Student: A tryptophan stands out on a helix at the site of interest on this target, a bacterial YchJ family protein. The target's sequence is: MTMECPCGSGLAYEACCQPIITGATVAPTAEALMRARYSAYTQVELEFLNESLHPDSREDSDPEGARDWAENSTWHGLEIVGTTRGGAEHDEGEVEFVATYTHQGREQVYHEIASFERVEGRWTFKEGRPGVRKPTVREEPKIGRNDPCSCGSGRKFKKCCGA

The starting design, an 81-residue minibinder, is: MREVIEEIIDMIEEALDLFENNSAQRVLVYDFWQEYKDEISENEEVKRRFKKIAKRVSYGQSDLAKEELEEELEEFKEMLQ

Computed backbone of the complex, before any changes:
């Protein structure tokens, strides 16, 4: 019985992410690597998660954090929001994605713009930044912690009226 | 340097209030880095500890991140003493 790939491509796992995770093939695009990394989290394939990191990022990695996230989450889905470059003919790119999961009984939404670089012919994950949240329609302007206090003291808000 | 450490303390306390919302925590920490990275980088120990927080929050593990945030909060408070 074939398993649908956890990444949500609609392909069987054995025809989508598994060959990339096992090393039988390389990811042809940054998106393919992103899908493989998501699937690796769902399957607790920690070696692949480490080996697919950009060399510059690998020394700063937190393998225990990655293990905890993979082992202690129930994954609900991956949505690829969009890509910038990252195609087969490129050497760099970004993939914006949303992953949903439950960790310790709490549903979470992980929205990230992940950057990728090709190193020696292989796509690698370099770093991520949070995706843009749309502001709420009724959000009132908020004074920032570091804005000058409205009282006119010249101090930062947090050190004056916001203390 | 004391001012940026006080700002980091306030940021960590805000992140602890957000522990059930990892997405909000990640935005908070990222925005703080963008605003204060020059000041944070003036001291290598401050930079190292801040980056430890940022990396831990990026993995989306609310309970582990909470314990780490509480530990780092105390470390930064000790730097002011």
């Amino acid at each position: 019985m074939t398993m649908e790939c956890p990444c949500g491509s609609g392909l069987a796992y054995e025809a989508c992410c598994q060959p990339i995770i096992t090393g039988a093939t390389v990811a042809p695009t940054a998106e393919a690597l992103m899908r493989a990394r998501y699937s690796a989290y769902t399957q607790v394939e920690l070696e692949f998660l480490n080996e697919s990191l950009h060399p510059d990022s690998r020394e700063d990695s937190d393998p225990e954090g990655a293990r905890d996230w993979a082992e202690n989450s129930t994954w609900h889905g991956l949505e690829i929001v969009g890509t910038t470059r990252g195609g087969a003919e490129h050497d760099e790119g970004e993939v914006e994605f949303v992953a949903t999961y439950t960790h310790q009984g709490r549903e979470q939404v992980y929205h990230e713009i992940a950057s990728f670089e090709r190193v020696e012919g292989r796509w690698t994950f370099k770093e991520g930044r949070p995706g843009v949240r749309k502001p709420t329609v009724r959000e009132e302007p908020k004074i920032g912690r570091n804005d000058p206090c409205s009282c006119g003291s010249g101090r930062k808000f947090k050190k004056c009226c916001g203390a | 340097m004391r001012e940026v450490i006080e700002e980091i303390i306030d940021m960590i306390e805000e992140a602890l209030d957000l522990f059930e919302n990892n997405s909000a925590q990640r935005v908070l920490v990222y925005d703080f880095w963008q605003e204060y990275k020059d000041e944070i980088s003036e001291n290598e120990e401050v930079k190292r500890r801040f980056k430890k927080i940022a990396k831990r929050v990026s993995y989306g593990q609310s309970d582990l991140a909470k314990e780490e945030l509480e530990e780092e909060l105390e470390e930064f408070k000790e730097m002011l003493q």

Tutor: Every structure and binding outcome here is computed by a model, and none is measured.

Student: The starting design has no reliable pose, so its contacts are unknown. With M11→D/F19→Y/S23→I, in helix 1 and the following loop, would binding suffer?

Tutor: Yes, predicted binding suffers. This variant cannot be placed reliably either, so no contact explains why. The start remains the parent, our best design so far.

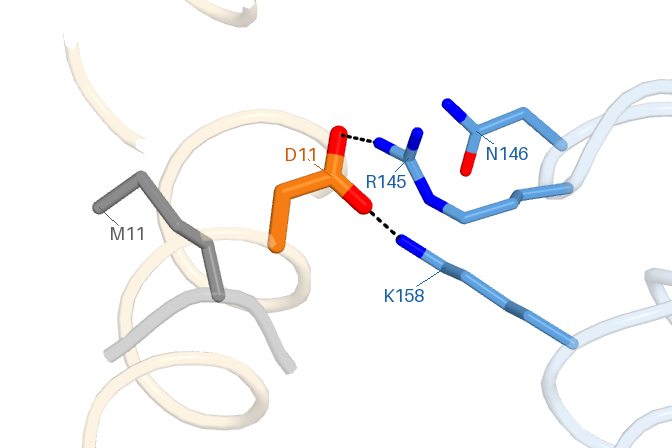
M11→D near target R145, N146 and K158, with the old side chain gray, the new one orange and target residues blue. Each close-up shows one of several predicted models, with close polar atoms joined by dashes; the text goes by what most predictions agree on, which may be fewer bonds.

Student: What is expected of Y30→W/K55→R, in helices 2 and 3?

Tutor: Binding is likely comparable, so the parent stays. Binder W30 rests against target R129 and P130, and R55 against target D60, S61 and D62, but these contacts bring no clear gain.

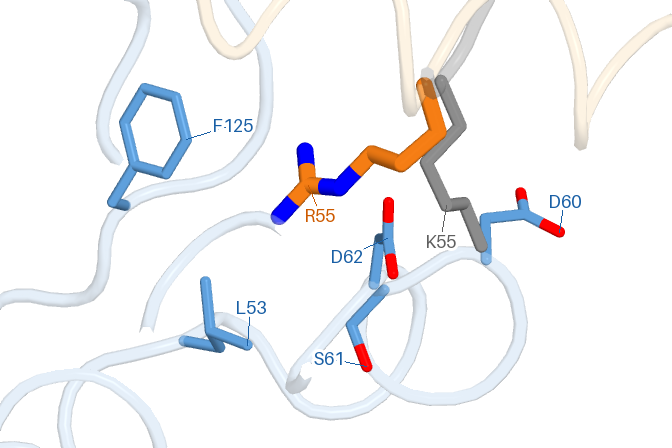
K55→R with target L53, D60, S61, D62 and F125.

Student: Is binding lost with N21→R/S23→T/R26→K, around the first loop?

Tutor: Yes, modelled binding declines. With no dependable pose, the cause stays open.

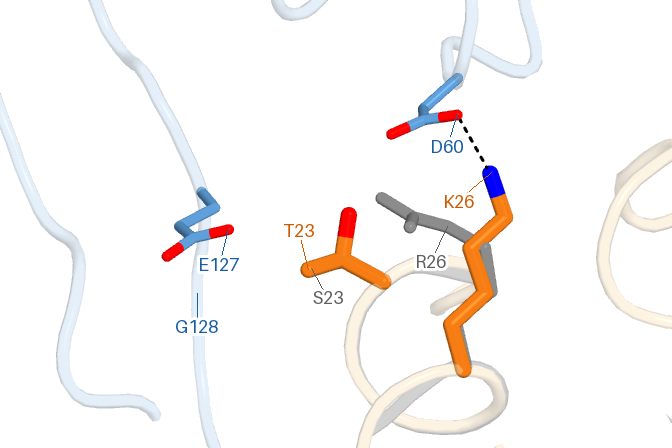
R26→K and S23→T near target D60, E127 and G128, with the parent overlaid on the variant's pose.

Student: Is Y30→I/E35→D/K55→L, in helices 2 and 3, an improvement?

Tutor: No, a predicted regression, again without trustworthy contacts to explain it.

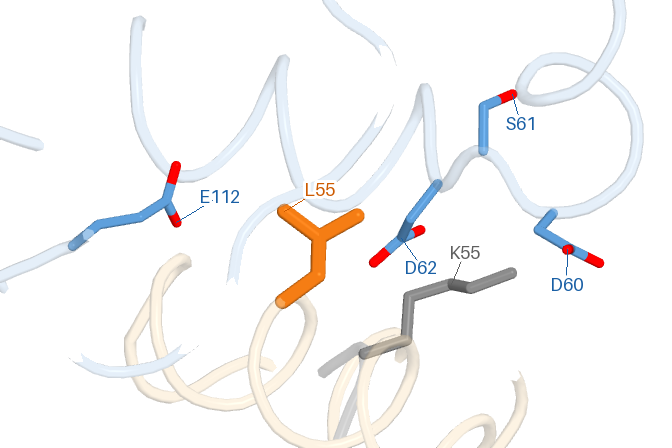
K55→L with target D60, S61, D62 and E112.

Student: I need a binder at least as good as the parent. Does N21→K/A24→D/Y30→W/S58→N clear that bar?

Tutor: Yes, it is predicted to surpass it by far, and becomes the parent. W30 lies against target R129 and P130, while N58, in helix 3, makes a backbone hydrogen bond to target Y110. Binder K21 and D24 make no lasting contact. A broad indole suits proline's ring and arginine's flat end, but W30 makes the same contacts in step two without a gain, so it cannot take sole credit.

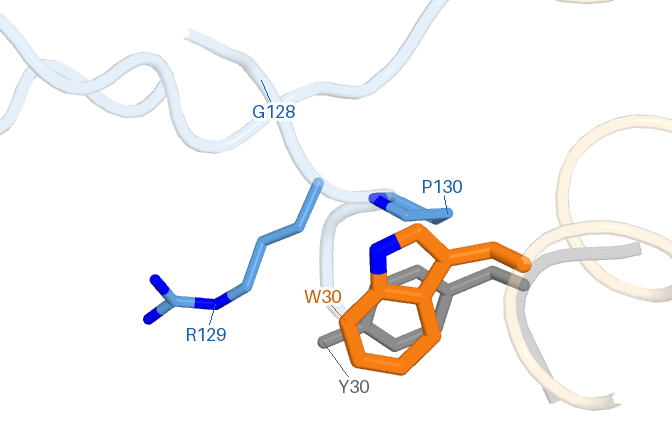
Y30→W with target G128, R129 and P130.

Student: Binder loop residue Q61 touches target Q108 and makes a backbone hydrogen bond to it, while L64, in helix 4, leans on target D68. Would binding suffer with Q61→V/L64→I?

Tutor: Yes, heavily, in the prediction. The pose becomes uncertain, and this step alone cannot separate the two mutations.

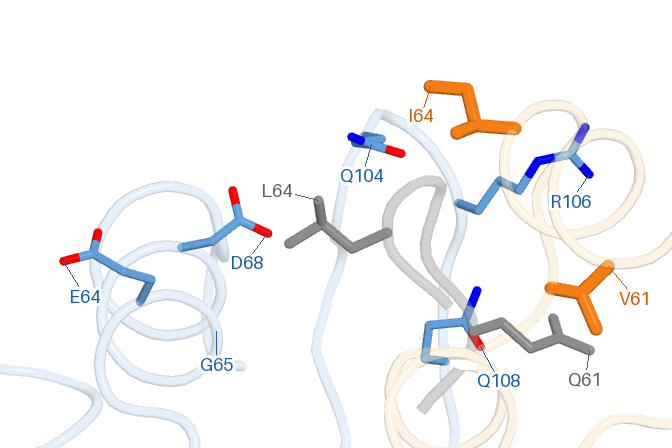
Q61→V/L64→I with target E64, G65, D68, Q104, R106 and Q108.

Student: What should I expect from L64→I/K77→E? Binder K77, also in helix 4, has no stable contact with the target.

Tutor: Binding is likely much impaired. I64 still meets target D68, and binder D10 gains contact with target R145, so the contacts don't explain it. Suspicion falls on L64→I, shared with the previous step. Isoleucine branches close to the backbone and may fit this helix less well than leucine.

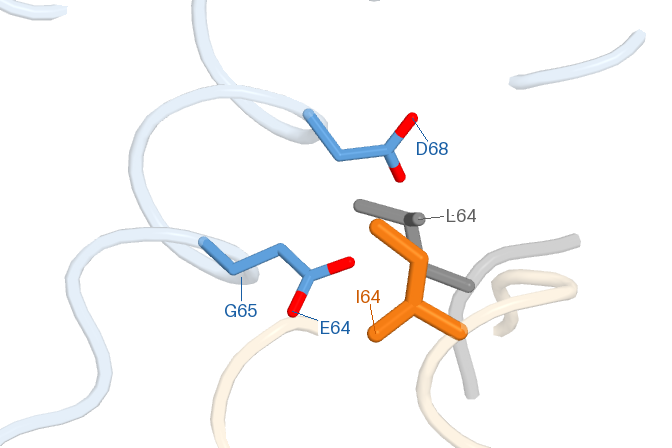
L64→I with target E64, G65 and D68.

Student: Is binding lost with Q61→V/K77→E, which changes the residue beside target Q108 and leaves binder L64 alone?

Tutor: No, predicted binding is gained, and this becomes the parent. V61 keeps both interactions with target Q108 and also reaches target R106, perhaps suiting the carbon stretches of those side chains. E77 makes no steady contact, and binder D63 loses a hydrogen bond to target Q104. Neither mutation is isolated, but their success together points to L64→I as the liability in both preceding steps.

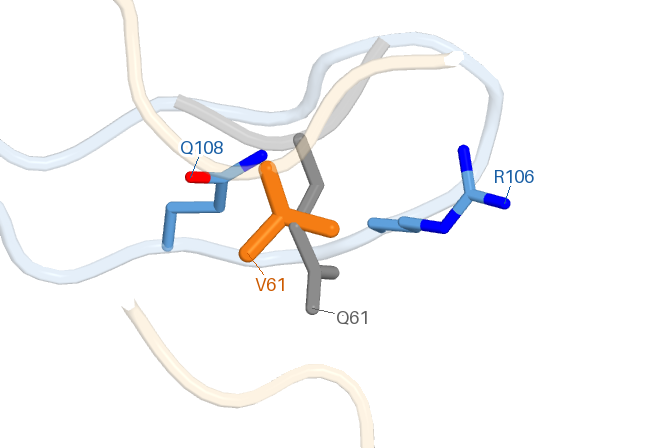
Q61→V with target R106 and Q108.

Student: Binder W30 covers target R129 and P130, and R56, in helix 3, forms salt bridges with target D62 and E64. Is W30→N/R56→N an improvement?

Tutor: No, a large computed regression, with no reliable pose. Asparagine offers neither a broad ring nor a positive charge, and either loss could be responsible.

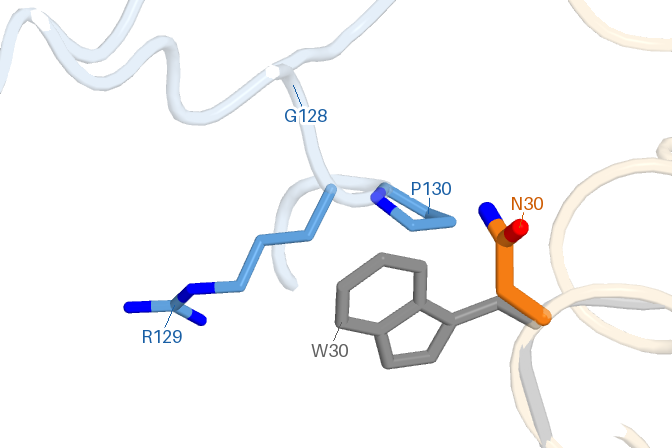
W30→N, overlaid on the parent's pose, with target G128, R129 and P130.

Student: Binder V27, in helix 2, sits against target P130, and K51, in helix 3, pairs with target D60. Does V27→D/K51→R at least match the parent?

Tutor: No, it is predicted to fall far short. R51 keeps the salt bridge, but D27 only grazes the proline. New hydrogen bonds from binder N22 to target R106 and binder N58 to target Y110 don't compensate. The likelier culprit is V27→D, which puts a charge beside a nonpolar ring.

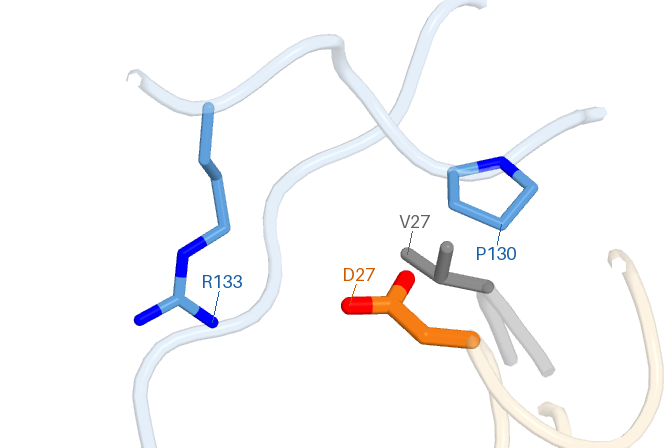
V27→D with target P130 and R133.

Student: Would binding suffer with V4→E/W30→Y/L64→M? V4, in helix 1, has no regular target partner, whereas W30 meets target R129 and P130, and L64 meets target D68.

Tutor: Yes, modelled binding suffers badly, and the pose is no longer dependable. Tyrosine may cover that patch less well, or methionine may fit poorly in leucine's place, though V4→E could also contribute.

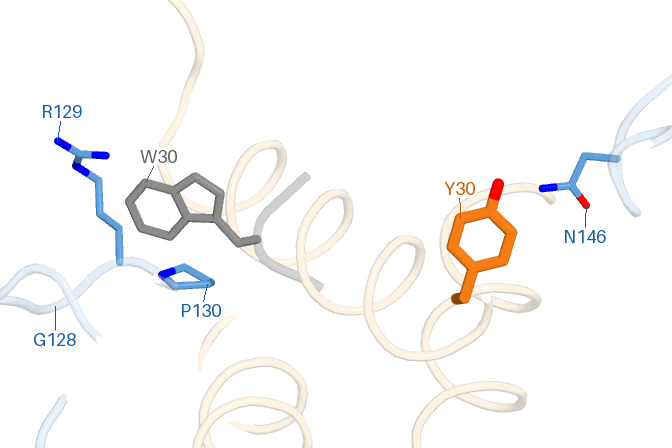
W30→Y, overlaid on the parent's pose, with target G128, R129, P130 and N146.

Student: Binder D10, in helix 1, forms a salt bridge with target K158. In helix 3, N58 has its backbone bond to target Y110, while Y59 lies against target D62, G65, A66 and W69 and hydrogen-bonds to that aspartate's backbone. What is expected of D10→H/N58→G/Y59→F?

Tutor: Binding is likely improved, and all three mutations carry forward. F59 keeps the same neighbours, losing the bond to target D62 but gaining a backbone hydrogen bond to target W69. G58 retains the backbone bond, which needs no side chain. H10 has no lasting contact, and binder E7 loses its salt bridge to target K156. A plain phenyl ring may suit the largely nonpolar glycine, alanine and tryptophan surface, but the credit cannot be divided.

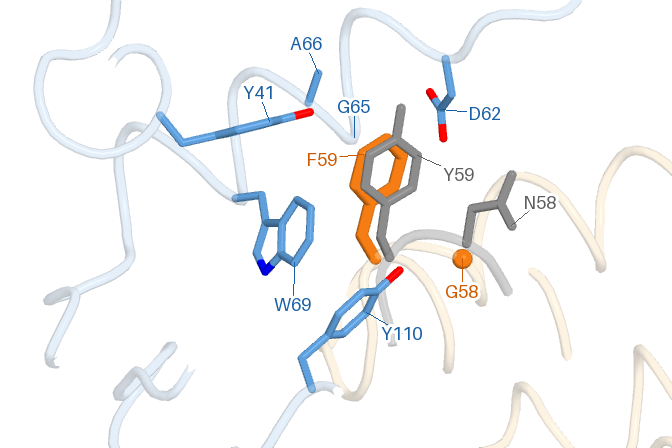
Y59→F and N58→G with target Y41, D62, G65, A66, W69 and Y110.

Student: Binder F19 touches target R106, and V61 touches target Q108. In helix 2, R26 lies along target Y110 and P130 and bonds to target H111's backbone, while Y36 hydrogen-bonds to target K158. Is binding lost with F19→E/R26→M/Y36→E/V61→Y?

Tutor: Yes, predicted binding declines steeply, leaving no credible pose. Glutamates might seem apt beside arginine and lysine, but they give up aromatic packing. Methionine also lacks arginine's hydrogen-bond donors, and tyrosine could crowd the loop. Any of these may matter.

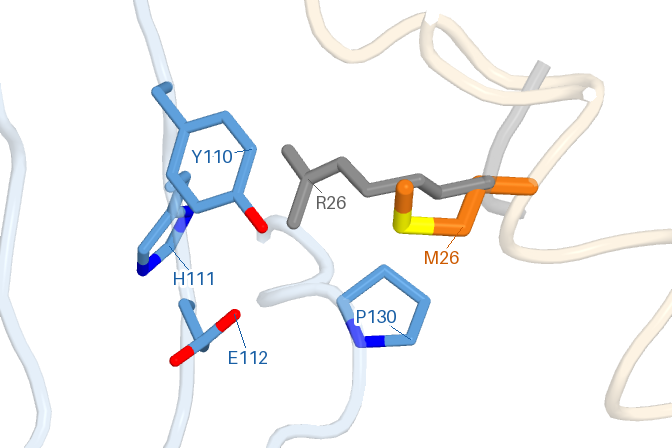
R26→M, overlaid on the parent's pose, with target Y110, H111, E112 and P130.

Student: Binder R56 pairs with target D62 and E64, and L64 rests on target D68. Is R56→Q/L64→K an improvement?

Tutor: No, a large predicted regression. Neither new residue holds a target contact, even though lysine could in principle pair with aspartate. Hydrogen bonds from binder N22 to target Q108 and binder F59 to target W69 also go, while V61 regains its backbone bond to target Q108. Lost charge pairing, lost leucine packing or both probably loosen this part of the interface.

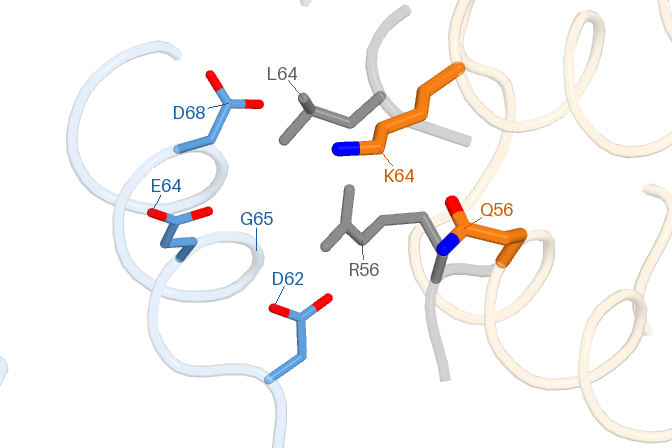
L64→K and R56→Q with target D62, E64, G65 and D68.

Student: Binder loop residue N22 touches target R106 and hydrogen-bonds to target E107 and Q108. K55 pairs with target D60, R56 with target D62 and E64, and D63, in helix 4, with target R106, besides contacting target Q104. Does N22→R/K55→R/R56→K/D63→A clear the parent's bar?

Tutor: No, it is expected to fall far short, and cannot be placed with confidence. Positions 55 and 56 stay positive, so side-chain shape may matter there. Alternatively, adding an arginine and removing an aspartate near target R106 may turn attraction into repulsion.

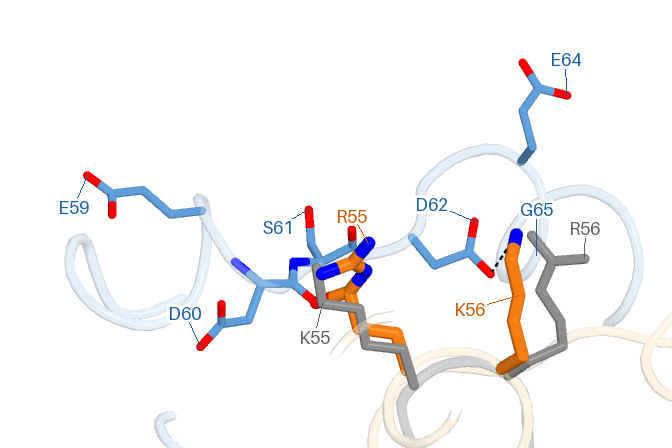
K55→R/R56→K with target E59, D60, S61, D62, E64 and G65.

Student: Which design comes out best overall?

Tutor: The one from step twelve, carrying D10→H/N21→K/A24→D/Y30→W/S58→G/Y59→F/Q61→V/K77→E. It has a confident modelled interface and far better predicted binding than the start. Its sequence is: MREVIEEIIHMIEEALDLFEKNSDQRVLVWDFWQEYKDEISENEEVKRRFKKIAKRVGFGVSDLAKEELEEELEEFEEMLQ

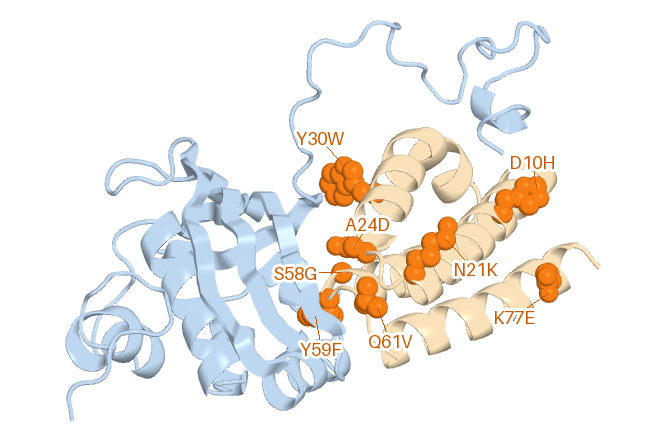
The final complex, with the target pale blue, the binder pale orange and side chains that differ from the start as orange spheres.

Student: What does this target want from a binder?

Tutor: The predictions favor nonpolar packing flanked by matched charges. That means tryptophan at binder position 30 and valine at 27 over target P130, phenylalanine at 59 beside target W69, valine at 61 against target Q108, and leucine at 64 against target D68. Position 58 can be as small as glycine, since it bonds through the backbone.

They also favor keeping binder K55 and R56 opposite the target's acidic D60, D62 and E64, and binder F19, N22 and D63 around target R106. Binder R26 stays by target Y110, and Y36 by target K158.

They disfavor small polar residues at 27 and 30, a neutral residue at 56, and replacing the leucine at 64, even with isoleucine. Because the mutations come in groups, each preference is an inference, with the case against that isoleucine the best supported.